# Changing a minibinder against a Serratia symbiotica heptosyltransferase family protein

The target is a heptosyltransferase family protein from Serratia symbiotica.

Target sequence: MRSSNFFVTQQKNIVINPYASHNDRSLSEAQISEIVNGLNSTGDNIIILDYKKQLTNSDYPQAKLLYTPTLYHVMAAVFLSDFVITLDTSLVHISAMYNKKLIGIYRDVSKNNILWDPGYNNGHQIFTLHHRLYQDMLVIKKVIELKKTLI

Starting minibinder sequence: MKLSKKIIKELFEAAKFIIEYAKEKGKSDSEIEKLIKLFVFSVYLAEGIKISKKKLKKKVKKIIKKVLKN

Backbone model:
Amino acid sequence: MRSSNFFVTQQKNIVINPYASHNDRSLSEAQISEIVNGLNSTGDNIIILDYKKQLTNSDYPQAKLLYTPTLYHVMAAVFLSDFVITLDTSLVHISAMYNKKLIGIYRDVSKNNILWDPGYNNGHQIFTLHHRLYQDMLVIKKVIELKKTLI
Amino acid sequence: MKLSKKIIKELFEAAKFIIEYAKEKGKSDSEIEKLIKLFVFSVYLAEGIKISKKKLKKKVKKIIKKVLKN
């Protein structure tokens, strides 16, 4: 696996983690596509972490699918990133170790709001009002808008 | 306590990924050493395993040497 296939030295490299431990807190394919399309105009290089190997490149032609079979592959991807978009998972704390700019998407009434609170200045929470994250396209628009204001 | 052989293999693969990117970005050997030192230390920290500054420096140099050899 070669980093030059995924990370581009002349661009901001945005790492997106679409999966939490439960589908209710994970992004749908439509939501992933919305983020990728919404960020396409920024000229940033978009990398999607696909540790489940369930995504298809032809469905996301404007992004790169990076297979991350281990925690250390995830850590390396975050280490090389310029920005992280993730769910309420341990990846938030990995991003904090490297002081990465981050947007985390959380359910409003989850204990994970405390457990996976970024806890640092470059880490930002955005909350969905839906019990199932995959039902909320409005929160996705908020993520895109916030990302464009955070350089 | 020390890292398992499986974790060491994965660490090497991840470090290779970082070194390749850093070289393409035009980082010096010294800058690459600092980046790999930070990454390797973060792995030990994530595993809850203590490592001395001297042993960390030695491991980082070994990893870089091995990556550059292939």

All structures here are computed, and every binding outcome is inferred from them rather than measured.

## 1. E10M+Y21H+F39V

In the starting binder, the first template, E10 touches target T70 and Y72, while F39 rests on target M75, A76 and F79. Binder Y21 lies against target F7, T9 and L80 and hydrogen-bonds to S3 and N13. What does E10M+Y21H+F39V do?

Prediction: The effect is strongly negative, and the candidate cannot be placed reliably on the target. Shrinking two aromatic side chains may remove important packing, but no single change can be blamed.

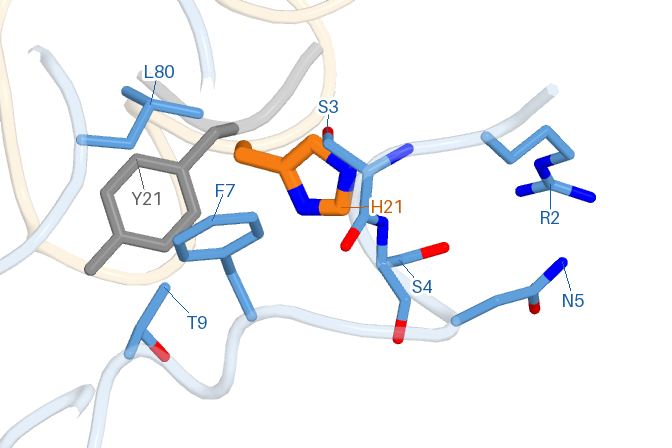
Y21H overlaid on the template's pose, with the old side chain gray, the new one orange and target residues, including F7, T9 and L80, blue. Only one of the repeated predictions is pictured each time, with dashes for its possible hydrogen bonds; a bond that most other predictions lack is treated as absent in the text.

## 2. F17Y+E20F+V43L

Binder F17 contacts target M1, R2, S3, F7, L66 and L80, and binder E20 grazes the first three. Binder V43 meets target Y72. How does F17Y+E20F+V43L fare?

Prediction: It is strongly deleterious, so the template stays. No dependable bound structure emerges. All three side chains grow, which makes crowding a possible cause.

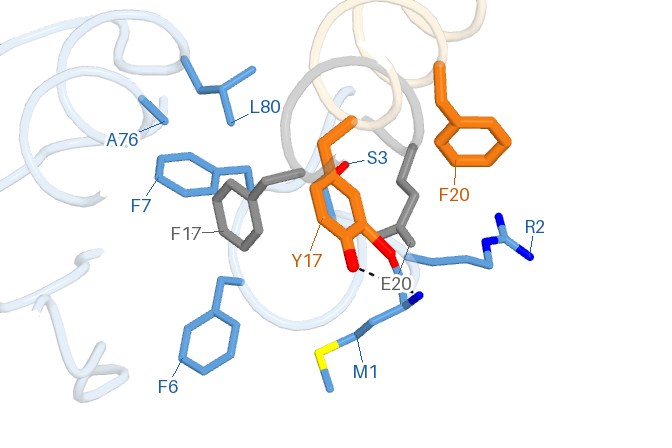
F17Y and E20F beside target M1, R2, S3, F7 and L80.

## 3. E10D+A14T+I18L

Binder E10 and A14 both touch target Y72, and binder I18 sits against target A76, F79 and L80. What follows from E10D+A14T+I18L?

Prediction: A large negative effect follows, with the binding position left uncertain. These changes are chemically mild, so exact side-chain shape may matter somewhere along this face of the binder's first helix.

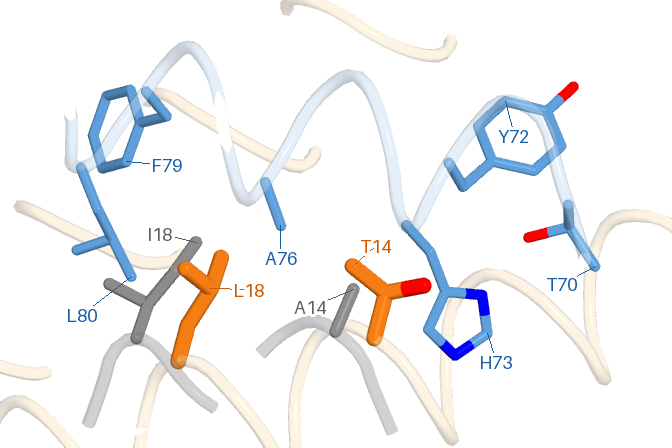
I18L and A14T with target Y72, H73, A76, F79 and L80.

## 4. E10A+E20Y+K25E

Binder E10 lies on target T70 and Y72, binder E20 skims the target's first residues, and binder K25 touches target T9. What is the effect of E10A+E20Y+K25E?

Prediction: The effect is negative. A10 and E25 keep the old partners and Y20 brushes target S3, but binder Y21 loses its hydrogen bond to target N13. That loss or the rearranged charges could be responsible.

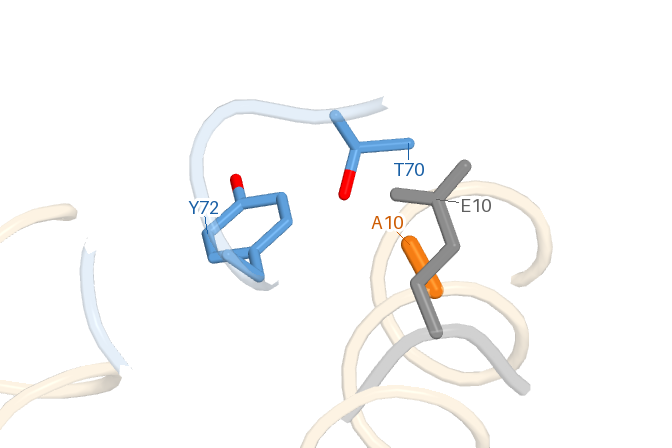
E10A next to target T70 and Y72.

## 5. F17M+I18M+L35Y

Binder F17 and I18 share target L80, while binder I18 and L35 share target F79. What happens with F17M+I18M+L35Y?

Prediction: The combination is strongly deleterious and yields no trustworthy complex. Flexible methionines may fit this hydrophobic surface less well than a ring and a branched side chain, though the tyrosine could also contribute.

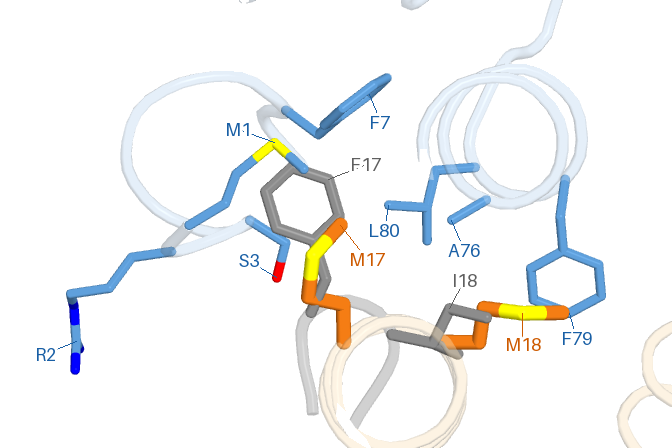
F17M and I18M near target F7, A76, F79 and L80.

## 6. F17L+E20M+L35F

Binder F17 spans the target's N-terminal residues, L66 and L80. Binder E20 hardly reaches the target, and binder L35 leans on target F79. How does F17L+E20M+L35F compare with the template?

Prediction: It is deleterious. L17 and F35 make only glancing contacts, and M20 has no lasting partner. Binder Y21 also loses its hydrogen bonds to target S3 and N13, and binder E24 leaves target T9, suggesting that this end of the interface loosens.

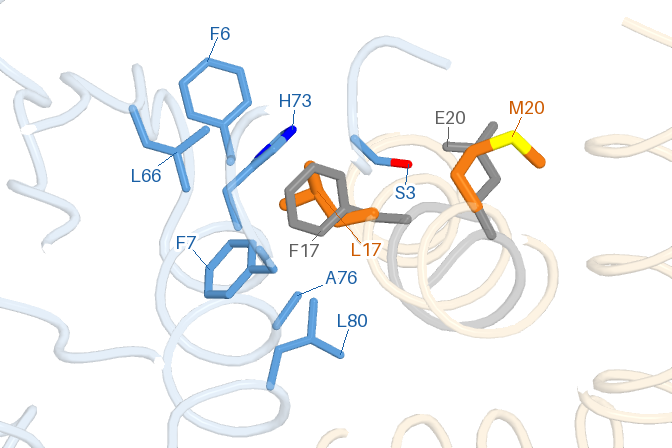
F17L and E20M with target S3, F7, H73, A76 and L80.

## 7. F17D

Binder F17 touches hydrophobic target F7, L66 and L80, among others, and its backbone hydrogen-bonds to target S3. What does F17D do alone?

Prediction: Its effect is strongly negative. D17 touches target R2 and hydrogen-bonds to the S3 backbone, but the hydrophobic contacts vanish, as does binder Y21's backbone bond to S3. Binder L38 and E47 gain packing against target Y98 and Y72, respectively. Those gains apparently cannot offset replacing a nonpolar ring with a charge.

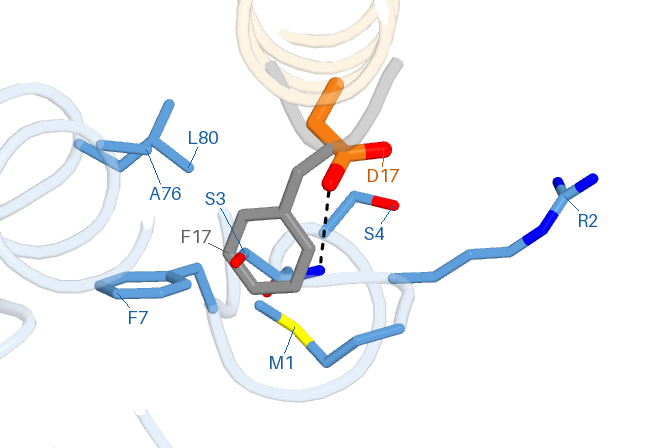
F17D among target R2, S3, F7 and L80.

## 8. A14R+Y21H+V43A

Binder A14 and V43 both contact target Y72, and binder Y21 rests on target F7, T9 and L80. What comes of A14R+Y21H+V43A?

Prediction: The set is strongly deleterious, and the starting design remains the template. Without a credible bound structure, the cause is open. Arginine may be too large beside Y72, while the other changes may remove packing.

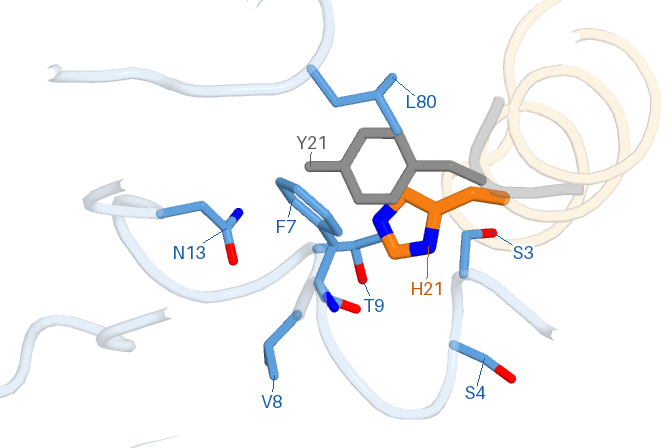
Y21H superimposed on the template's pose, near target F7, T9, N13 and L80.

## 9. F17L+Y21F+E24L

Binder F17 and Y21 both touch target F7 and L80, with Y21 also hydrogen-bonding to target N13. Binder E24 meets target T9. What does F17L+Y21F+E24L bring?

Prediction: The effect is positive, and this candidate becomes the template. L17 lies against target M1, R2 and S3, and L24 against target S4. F21 gives up the N13 bond but adds target V8 to F7, T9 and L80. A less polar surface may suit this region, although the changes cannot be credited separately.

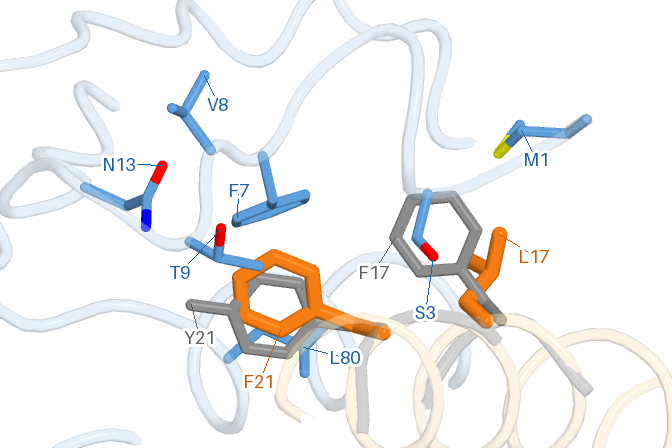
F17L and Y21F with target M1, S3, F7, V8, T9 and L80.

## 10. E20D

In the new template, binder E20 hydrogen-bonds to the backbone of target S3. What does shortening it through E20D do?

Prediction: The change is neutral and is not kept. D20 only brushes target R2 and S3, so the hydrogen bond probably contributes little.

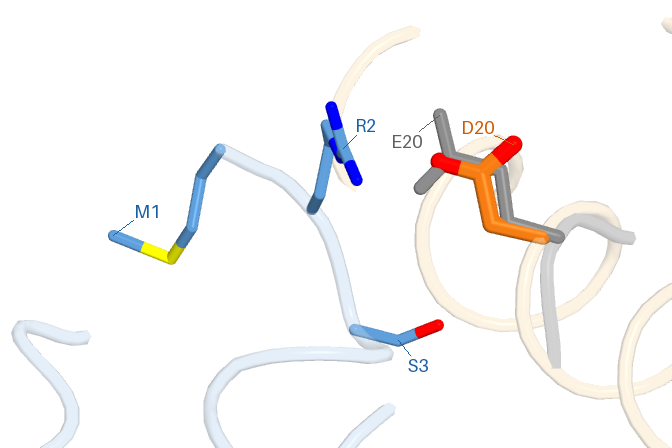
E20D beside target M1, R2 and S3.

## 11. A46W

Binder A46, on the second helix, touches target M75. How does A46W fare?

Prediction: It is beneficial and joins the template. W46 keeps M75 and reaches target L71, S90, H93, I94 and M97. The broad indole ring likely fills a largely hydrophobic space between target helices that alanine leaves open. Binder L17 loses contact with target R2, evidently an affordable cost.

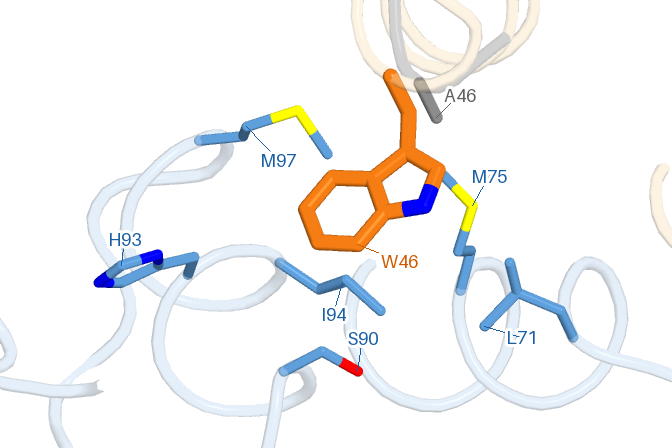
A46W among target L71, M75, S90, H93, I94 and M97.

## 12. L35H

Binder L35 rests against target F79. What is the effect of L35H?

Prediction: There is no appreciable effect, and the template keeps leucine. H35 still meets F79, which suggests that a more polar ring can supply this contact about equally well.

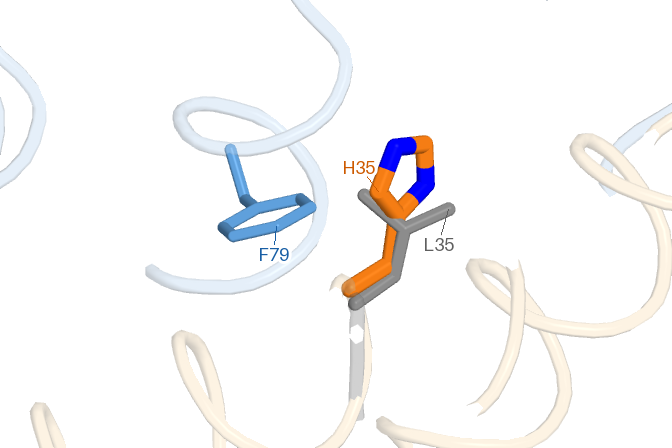
L35H next to target F79.

## 13. I7T+E20D+K34E

Binder I7 touches target Y72, binder E20 grazes target R2, and binder K34 has no persistent partner. What happens with I7T+E20D+K34E?

Prediction: Together they are neutral, leaving the template unchanged. T7 retains Y72, D20 skims target S3, and E34 remains unengaged. These positions seem peripheral enough to accept smaller side chains or, at 34, a reversed charge.

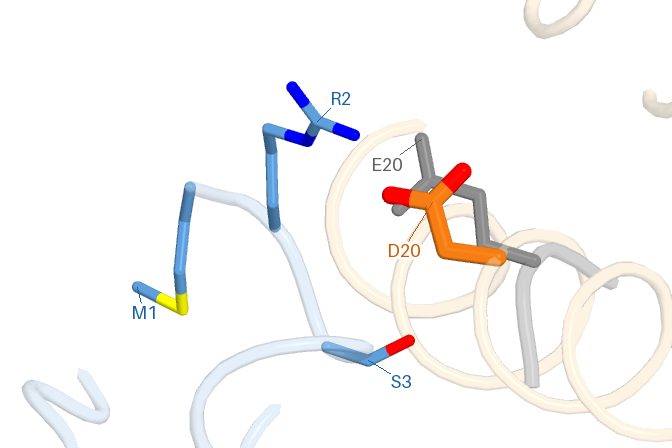
E20D with target M1, R2 and S3.

## 14. F39K

Binder F39 sits on target M75, A76 and F79. What does F39K do?

Prediction: This single change is strongly deleterious, and no reliable binding arrangement remains. Lysine probably fails to replace the ring's packing while bringing a charge onto a nonpolar patch. Losing F39 may also have hurt candidate 1.

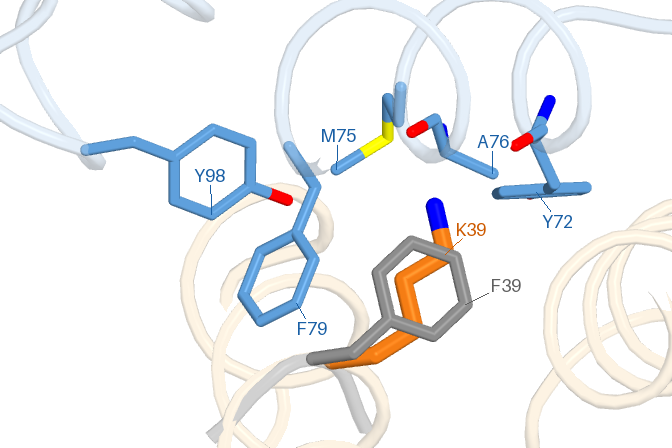
F39K overlaid on the template's pose, with target Y72, M75, A76, F79 and Y98.

## 15. F21T

Binder F21 contacts target F7, V8, T9 and L80. How does F21T compare?

Prediction: It is neutral, so F21 stays. T21 holds only L80, but binder E20 now meets target S3 and binder K25 meets target V8. These neighbors may compensate for the missing ring.

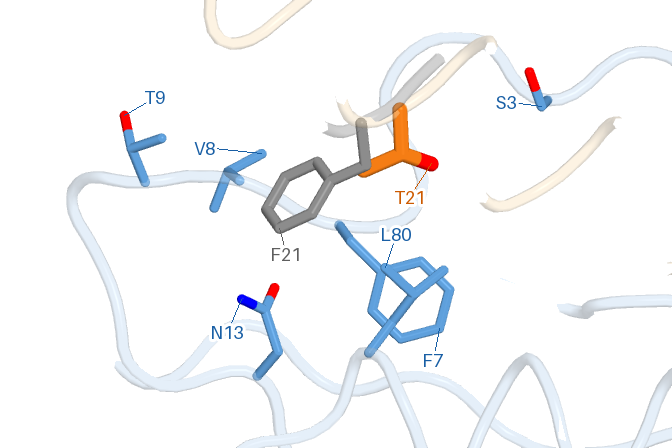
F21T near target S3, F7, V8, T9 and L80.

## 16. E10Q+E20D+W46S

Binder E10 touches target T70 and Y72, and binder E20 grazes target R2. Binder W46 lies among target L71, M75, S90, H93, I94 and M97. What follows from E10Q+E20D+W46S?

Prediction: The effect is negative. Q10 keeps its partners and D20 brushes target S3, whereas S46 retains only M75. Since E20D alone is neutral, the lost tryptophan packing is the likeliest cause, though it is not isolated here.

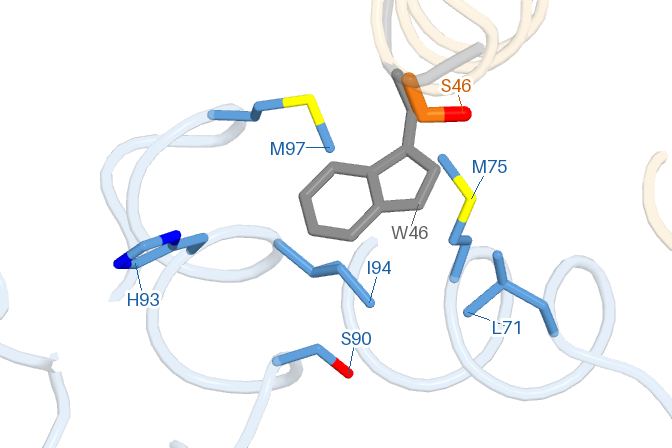
W46S with target L71, M75, S90, H93, I94 and M97.

## 17. E20D+L24E+W46S

Binder E20 lightly touches target R2, binder L24 rests on target T9, and binder W46 bridges the target helices bearing M75 and I94. What does E20D+L24E+W46S do?

Prediction: It is strongly deleterious. D20 stays marginal, E24 shifts to target S4, S46 scarcely reaches target M75, and binder V43 loses M75. Disturbing both ends of the interface may explain why the penalty exceeds that of candidate 16.

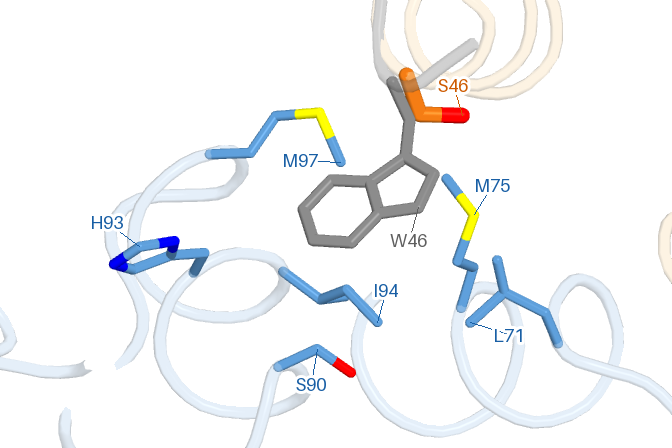
W46S beside target L71, M75, H93, I94 and M97.

## 18. F21L

Binder F21 lies across target F7, V8, T9 and L80. What is the effect of F21L?

Prediction: The change is deleterious and is dropped. L21 keeps F7 and L80 and makes a backbone hydrogen bond to target S3, but loses V8 and T9. Threonine loses more packing yet is neutral, so these contacts do not fully explain the result.

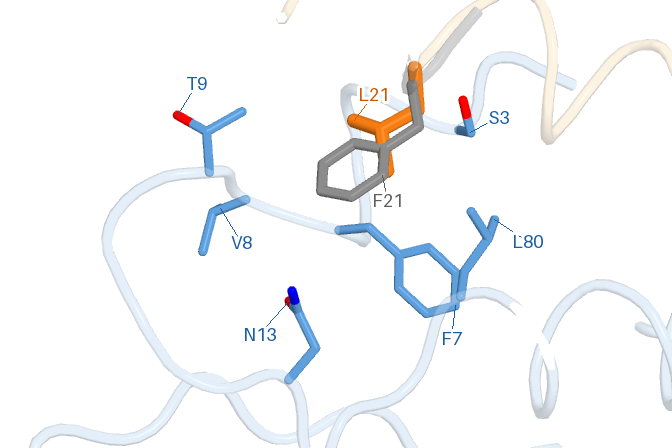
F21L with target S3, F7, V8, T9 and L80.

## What does this target want from a binder?

The best design overall is candidate 11, carrying F17L+Y21F+E24L+A46W. Relative to the start, the predicted effect is strongly positive, and the interface is modelled with confidence.

Final sequence: MKLSKKIIKELFEAAKLIIEFAKLKGKSDSEIEKLIKLFVFSVYLWEGIKISKKKLKKKVKKIIKKVLKN

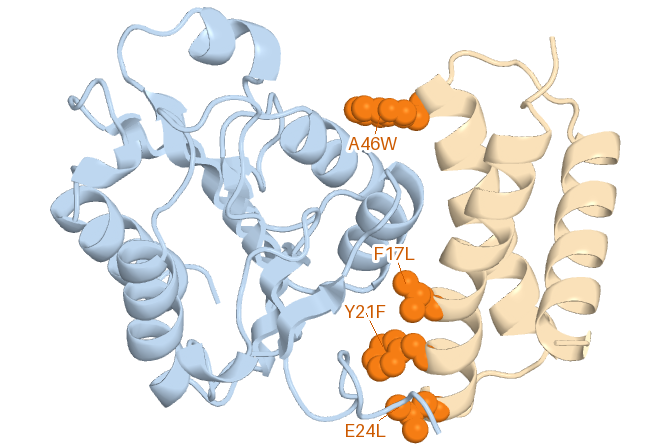
The whole final complex, with the target pale blue, the binder pale orange and side chains that differ from the start as orange spheres.

The predictions favor large aromatic side chains at two positions on the binder's second helix: F39 against target M75, A76 and F79, and W46 among target L71, M75, S90, H93, I94 and M97. Single changes support both. Binder I18 extends the hydrophobic surface, and binder A14 and V43 adjoin target Y72. These three are changed only in combinations, all deleterious, so keeping them is the cautious choice. Binder S42 and E47 hydrogen-bond to target Y98 and Y72, respectively, but their importance is untested.

Near the target's N-terminus, the predictions favor binder L17, F21 and L24 as a set. Position 21 follows no simple size rule, accepting threonine better than leucine. Binder positions 7, 20, 34 and 35 tolerate some polar replacements without gain. The predictions argue against aspartate at 17, lysine at 39 and a small side chain at 46.